Scientist: The target is a META domain-containing protein from an unclassified Algoriphagus, possibly just one domain of it: MAKNPDPKLRLTNIWKVLKVGNIENPKDYKSGEALAFEFDASAKTYFGNAGCNTIRGAIKENDGERLLLGPGMSTMMACPNMEAENEIKQALEAARSYQIQSNTLSLQDSVGNTLMTFQAID

The starting binder is a nanobody, numbered sequentially along its chain: EVQLVESGGGVVQPGGSLRLSCVASRILVSDTYMAWYRQTPGNQRDWLATIFPIGKALYADSVKGRFTVSRDNAKNTVYLQMNSLRPEDTALYYCRDKWGDYWGQGTLVTVSS

Folding the sequences together gives this model.
Amino acid sequence: MAKNPDPKLRLTNIWKVLKVGNIENPKDYKSGEALAFEFDASAKTYFGNAGCNTIRGAIKENDGERLLLGPGMSTMMACPNMEAENEIKQALEAARSYQIQSNTLSLQDSVGNTLMTFQAID
Amino acid sequence: EVQLVESGGGVVQPGGSLRLSCVASRILVSDTYMAWYRQTPGNQRDWLATIFPIGKALYADSVKGRFTVSRDNAKNTVYLQMNSLRPEDTALYYCRDKWGDYWGQGTLVTVSS
Repeated sequence: MAKNPDPKLRLTNIWKVLKVGNIENPKDYKSGEALAFEFDASAKTYFGNAGCNTIRGAIKENDGERLLLGPGMSTMMACPNMEAENEIKQALEAARSYQIQSNTLSLQDSVGNTLMTFQAID
Repeated sequence: EVQLVESGGGVVQPGGSLRLSCVASRILVSDTYMAWYRQTPGNQRDWLATIFPIGKALYADSVKGRFTVSRDNAKNTVYLQMNSLRPEDTALYYCRDKWGDYWGQGTLVTVSS
């Protein structure tokens, strides 16, 4: 692949959730599974584990700074603790921009507050 | 219907290696999140590793550096290479299609001298 300096392509990766709202290092409550999302800037899709359910949806806008995600389609399991999943769903819906610095992805709302942070996986 | 069949379990000495296989039918392992879990009696299934559609993998801290997940798309098979095995790795090992929520029936790994 030719090297592409296009900044919006840096979003294409698998991103482990580090923090959402006030929840640090969230994991699946029963299995201990780390929560991770794949963003694919070329296919304009996202897909991930929100804790109890998986979520998928579209990337409606991405210019390397601006971000708009379409509504998520999720599986419908009920779990004893839905707090991380609810925070993740809210953050994905509220996201309006992102920033990648080193291997950390941050999603921000319309006024620049950080909603979620992630670490790129190997 | 989707079927996942694990194999490759057995008895191995501490420090040894095993490679587990998970053969899938009626789904493509490259189009979904495939994951490995293990279970000991009286406990919930513990997540070990996920291989994502793009081919990257994520591991639980307890197995990182010792276990490697991979896949062969032509054989529609996901593997778990387990090295430096310890007695605490003794468990029933399951693969799972995370999107469809399908599980295999498991393959037993026993690590003992």

Where does it sit?

Colleague: Mostly on the target's strands. The binder's CDR2 lies around target I14, E38 and I121, CDR1 meets F47, and CDR3 reaches E33, F47, T54 and R56. Its framework residues Y37 and W47 rest against target S31 and E33. All structures and binding outcomes here are computational estimates, and none has been measured.

Scientist: The first step is W99Y, in CDR3. How does it fare?

Colleague: It is predicted to diminish binding. Binder W99 lies against target F47, T54 and R56, and with tyrosine the complex has no reliable pose. The smaller ring may cover too little of that patch.

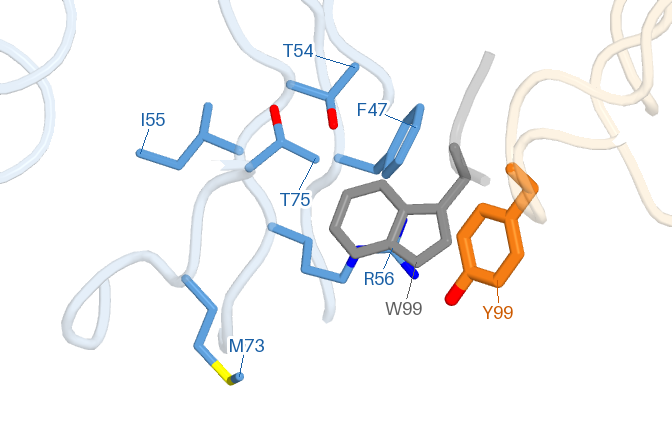
W99Y near target F47, T54 and R56, with the old side chain gray, the new one orange and target residues blue. Only one of the repeated predictions is pictured each time, with dashes for its possible hydrogen bonds; only those that persist from model to model count as bonds in the text.

Scientist: What about F52L, in CDR2?

Colleague: That ranks lower than the start. Binder F52 packs against target I14, while the leucine variant cannot be placed with confidence. Leucine is also hydrophobic, so the ring's size or flat shape probably matters.

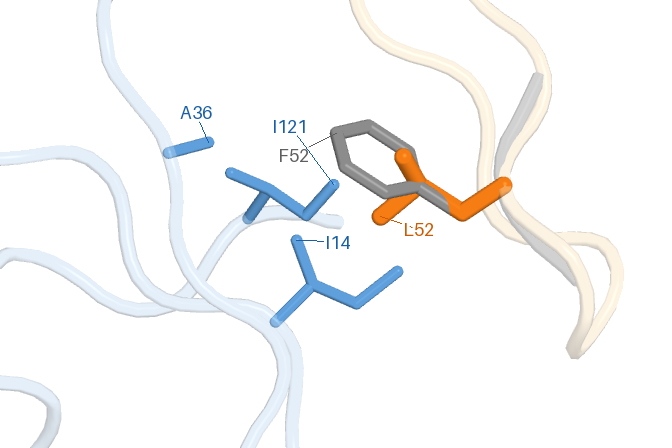
F52L laid onto the earlier design's pose, with target I14, A36 and I121.

Scientist: And W99T?

Colleague: It is predicted to be harmful. Threonine is far too short to replace the tryptophan's cover of target F47, T54 and R56, and the pose becomes uncertain. As with tyrosine, lost surface is the likely cause.

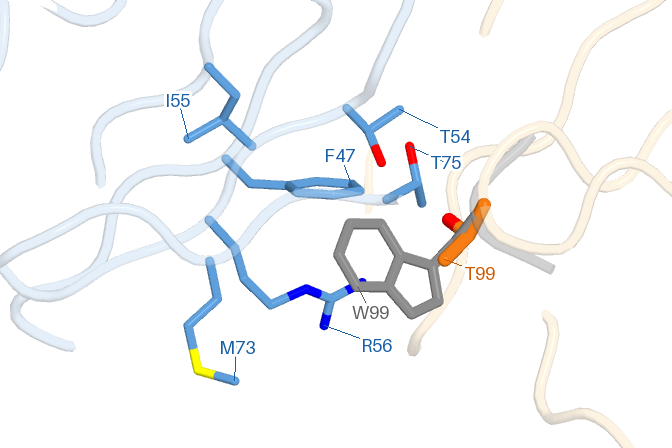
W99T beside target F47, T54 and R56.

Scientist: What does L58G do in CDR2?

Colleague: The design ranks lower. Binder L58 makes a hydrophobic contact with target I121. Glycine removes that side chain and may loosen the backbone, and no dependable pose emerges.

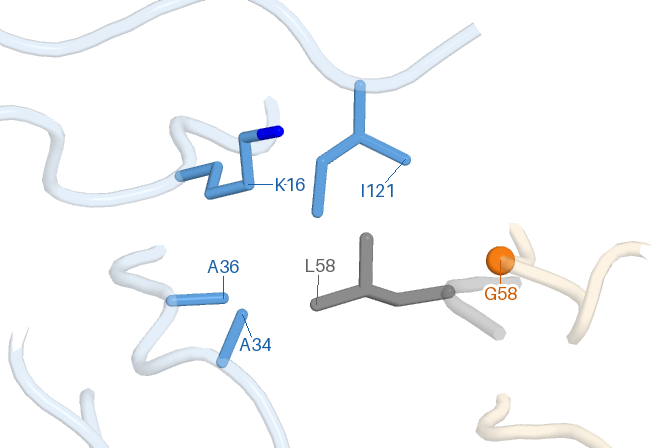
L58G with target A34, A36 and I121.

Scientist: And L58S at the same position?

Colleague: Serine is predicted to diminish binding too, with the docking again unresolved. Since it is less flexible than glycine, the simpler explanation for both is that target I121 needs a sizeable nonpolar partner.

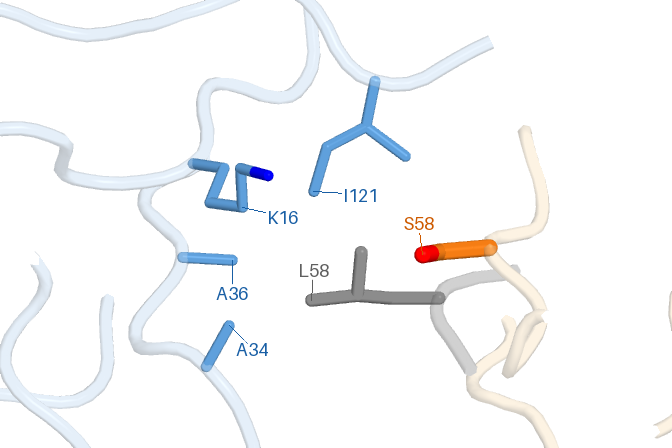
L58S with target A34, A36 and I121.

Scientist: How about Y33H, in CDR1?

Colleague: It is predicted to boost binding and becomes the running best. Like the tyrosine, binder H33 packs on target F47, but it also hydrogen-bonds to that residue's backbone and touches G48. Elsewhere, binder P53 and I54 pick up contacts with target E38, and binder W99 reaches target M73. The smaller ring may let the loops settle closer.

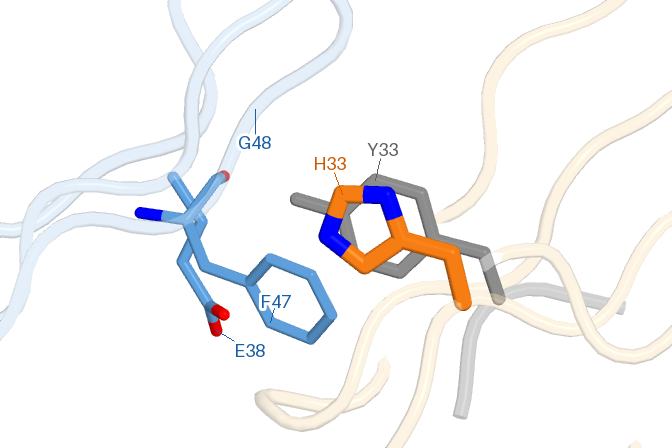
Y33H beside target E38, F47 and G48.

Scientist: With H33 in place, what happens with K98G in CDR3?

Colleague: It ranks far below the running best. Binder K98 forms a salt bridge with target E33 and packs against it. Glycine offers neither charge nor bulk, and no convincing pose remains. That pairing probably helps anchor CDR3, though added flexibility could also contribute.

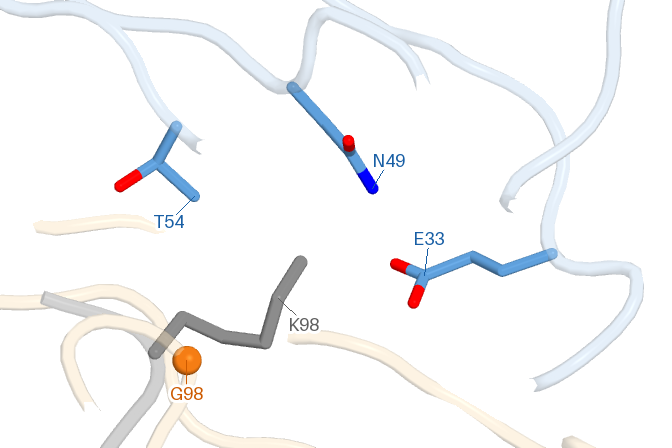
K98G near target E33, N49 and T54.

Scientist: And R96P, at the base of CDR3?

Colleague: That is predicted to be very harmful. Binder R96 only grazes target E33 and M77, so its contacts hardly explain why the variant lacks a reliable pose. Proline restricts the backbone and has no amide hydrogen, which may distort the loop's base.

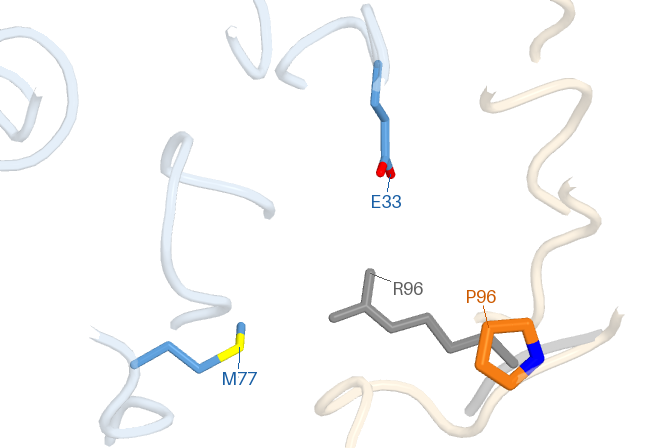
R96P laid onto the earlier design's pose, with target E33 and M77.

Scientist: What comes of T32Y, in CDR1?

Colleague: It is predicted to diminish binding sharply. Binder T32 just brushes target F47, and the tyrosine variant has no trustworthy placement. That faint contact explains little, but a large ring might crowd the neighboring loops.

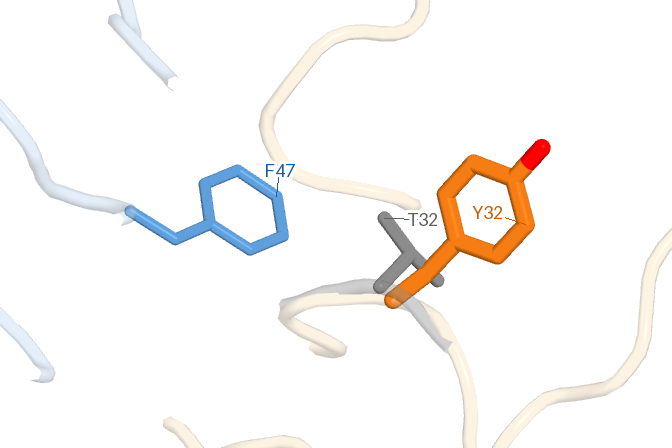
T32Y laid onto the earlier design's pose, with target F47.

Scientist: How does F52V compare?

Colleague: It ranks much lower. In the running best, binder F52 spans target I14 and A36. With valine the pose is in doubt, plausibly because a short, branched side chain cannot fill the ring's space.

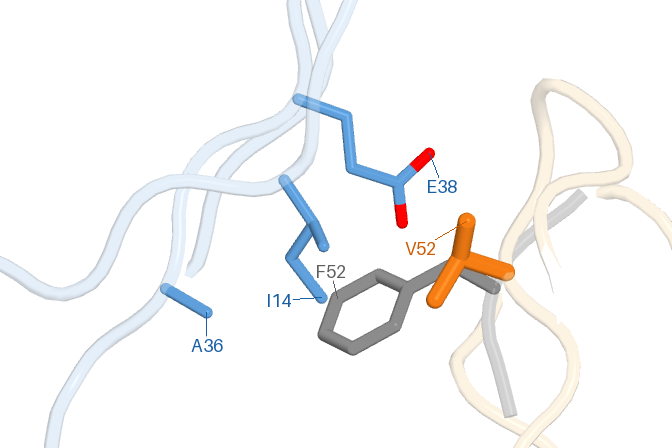
F52V near target I14, A36 and E38.

Scientist: And P53R, next door in CDR2?

Colleague: That is predicted to boost binding greatly, and it joins H33 in the running best. Binder R53 keeps the proline's packing on target E38 and F47, while adding a salt bridge and a backbone hydrogen bond with E38, plus a hydrogen bond to target T45. Binder H33 gives up target G48 and the F47 backbone and bonds to E38 instead, and binder F52 now touches E38 too. The gain probably comes from this network around the acidic side chain.

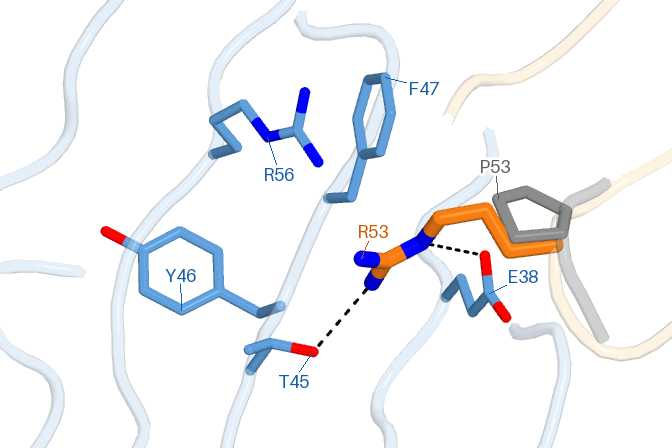
P53R among target E38, T45, F47 and R56.

Scientist: What does H33E do in that setting?

Colleague: It ranks lower. The glutamate still touches target F47, but replaces the hydrogen bond to target E38 with a nearby like charge. Binder R53 loses its hydrogen bonds to T45 and, through the backbone, to E38. It gains a salt bridge to target D40, and binder F52 and K56 reach target I121, but repulsion seems to outweigh those additions.

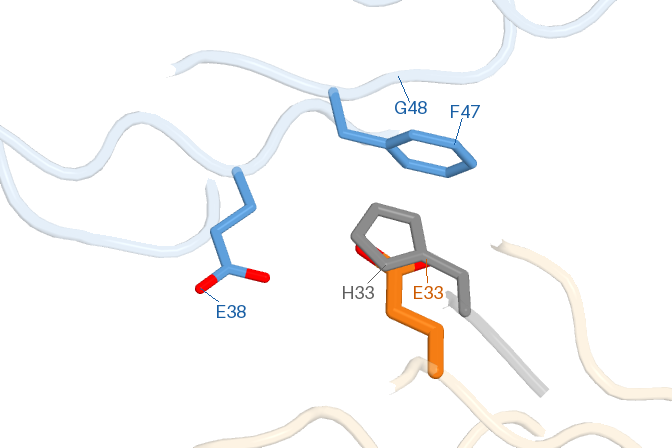
H33E beside target E38, F47 and G48.

Scientist: And I54V, in CDR2?

Colleague: It is predicted to be harmless but no help, so I54 stays. Valine keeps the packing on target I14 and the backbone hydrogen bond with E38, while losing the packing on N13 and E38. Binder F52 and K56 gain contact with target I121. The retained contacts may be the ones that matter most.

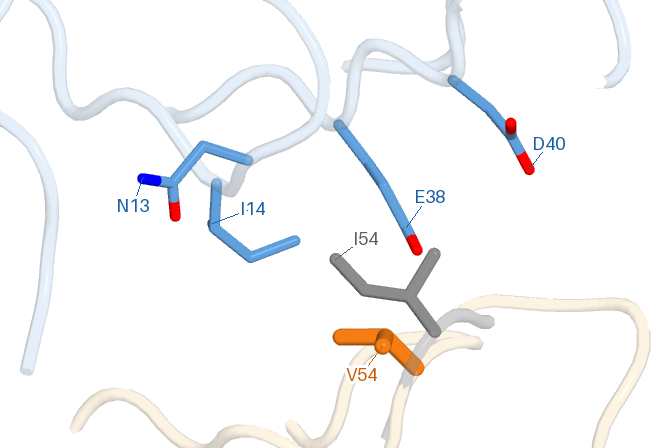
I54V with target N13, I14, E38 and D40.

Scientist: What about H33P?

Colleague: The design ranks far lower. Proline still meets target F47 but cannot donate a hydrogen bond to E38. Although binder R53 gains a salt bridge to target D40, binder W47, F52 and W99 lose their packing on target S31, A36 and T54, respectively. Such scattered losses suggest that the whole binder sits less snugly.

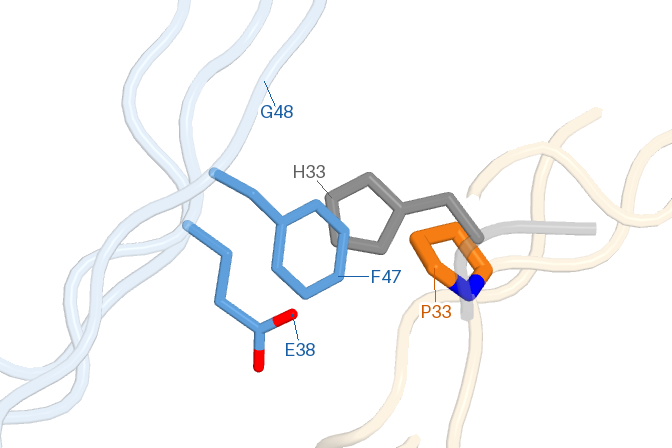
H33P beside target E38, F47 and G48.

Scientist: How does G100F, in CDR3, turn out?

Colleague: It is predicted to be helpful and is carried into the running best. Neither glycine nor phenylalanine makes lasting contact with the target, and the only addition is binder K56 against target I121, so the contacts don't really explain it. Replacing glycine might steady the loop that holds binder K98 and W99.

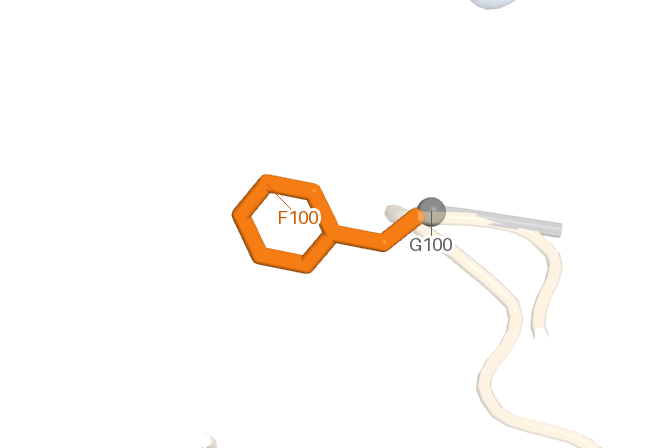
G100F, with no target residue close enough to be drawn.

Scientist: What is the outcome for F52K?

Colleague: It is predicted to diminish binding severely. Binder F52 now lies against target I14, A36 and E38, and lysine leaves the pose unsettled. Despite the acid nearby, a flexible, charged chain seems a poor substitute for the ring on this partly hydrophobic patch.

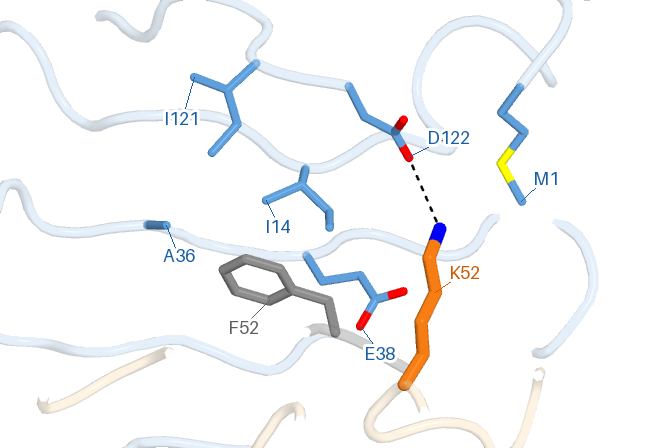
F52K near target I14, A36, E38 and I121.

Scientist: And H33Y, restoring the starting residue?

Colleague: It ranks well below the running best, a large drop. Tyrosine packs on target E38, F47 and G48 and hydrogen-bonds to the backbones of E38 and F47, so the contacts alone don't account for it. It does give up histidine's bond to the E38 side chain. Its bulk may also fit poorly, since histidine ranks higher both with and without binder R53.

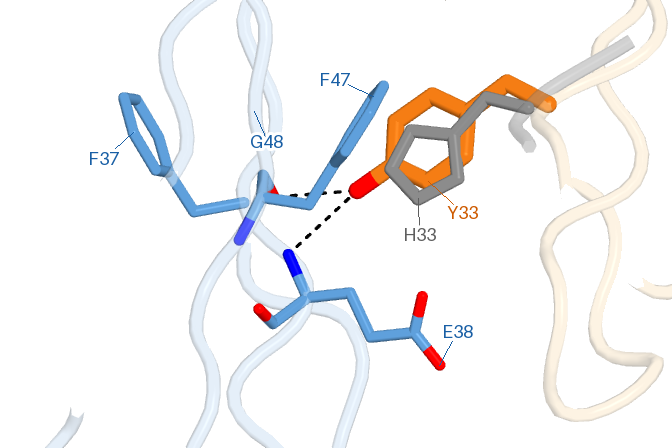
H33Y among target F37, E38, F47 and G48.

Scientist: What does K56R do in CDR2?

Colleague: The ranking is essentially unchanged, and K56 stays. Arginine keeps the hydrogen bond to target N13 and the packing on I121, loses I14 and adds a salt bridge with D122, while binder I54 gains target D40. These may balance out, and an exposed salt bridge often adds little because water competes for both charges.

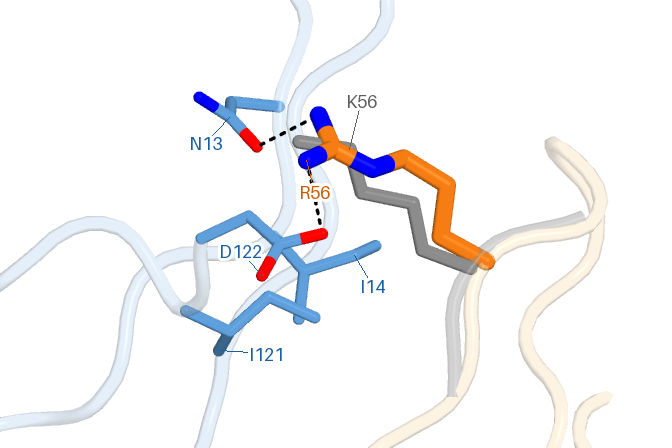
K56R with target N13, I14, I121 and D122.

Scientist: And F52L on the current running best?

Colleague: It is predicted to be very harmful. Leucine replaces the ring lying on target I14, A36 and E38, and once more the complex cannot be modelled with confidence. The mutations gained since the start apparently do not make that ring dispensable.

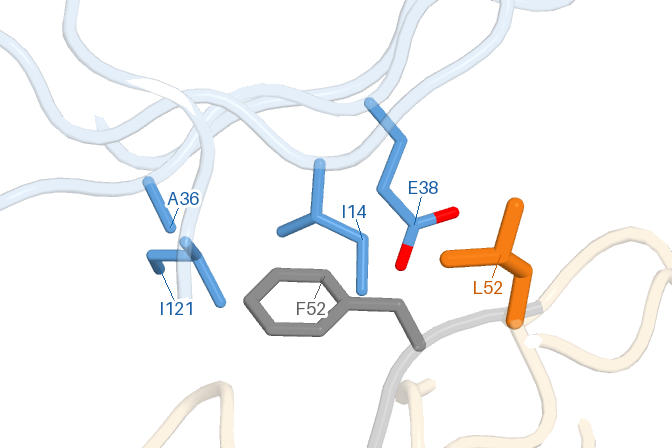
F52L near target I14, A36, E38 and I121.

Scientist: Which design is best overall?

Colleague: The one carrying Y33H, P53R and G100F, which ranks far higher than the start and has a confidently predicted interface. Its sequence is: EVQLVESGGGVVQPGGSLRLSCVASRILVSDTHMAWYRQTPGNQRDWLATIFRIGKALYADSVKGRFTVSRDNAKNTVYLQMNSLRPEDTALYYCRDKWFDYWGQGTLVTVSS

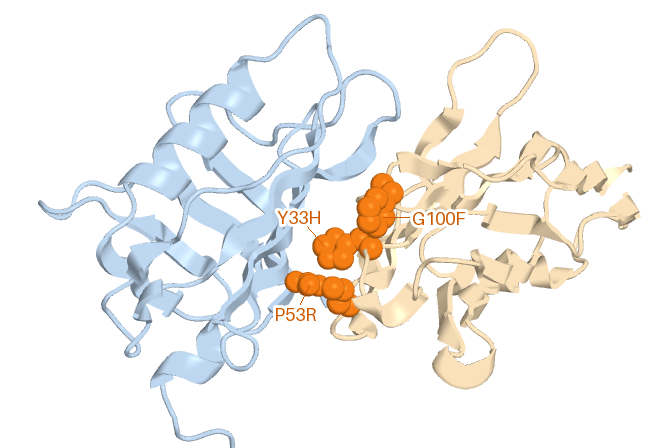
The final complex, with the target pale blue, the binder pale orange and side chains that differ from the start as orange spheres.

Scientist: So what does this target want from a binder?

Colleague: The predictions favor polar partners for its acids, flanked by well-fitted nonpolar side chains. Target E38 is best served by binder R53, even with target R56 nearby, and by a compact hydrogen-bonding ring at binder H33. Target E33 pairs with the positive charge of binder K98.

For packing, they favor binder F52 over target I14 and A36, L58 against target I121, and W99 across target F47, T54, R56 and M73. Binder Y37 and W47 also hold the region around target S31 and E33, though neither is varied here. Phenylalanine is preferred to glycine at binder position 100, perhaps indirectly, while 54 tolerates valine and 56 tolerates arginine.

In the binder, the predictions argue against shrinking 52, 58, 98 or 99, putting lysine at 52, glutamate at 33, tyrosine at 32 or 33, or proline at 33 or 96.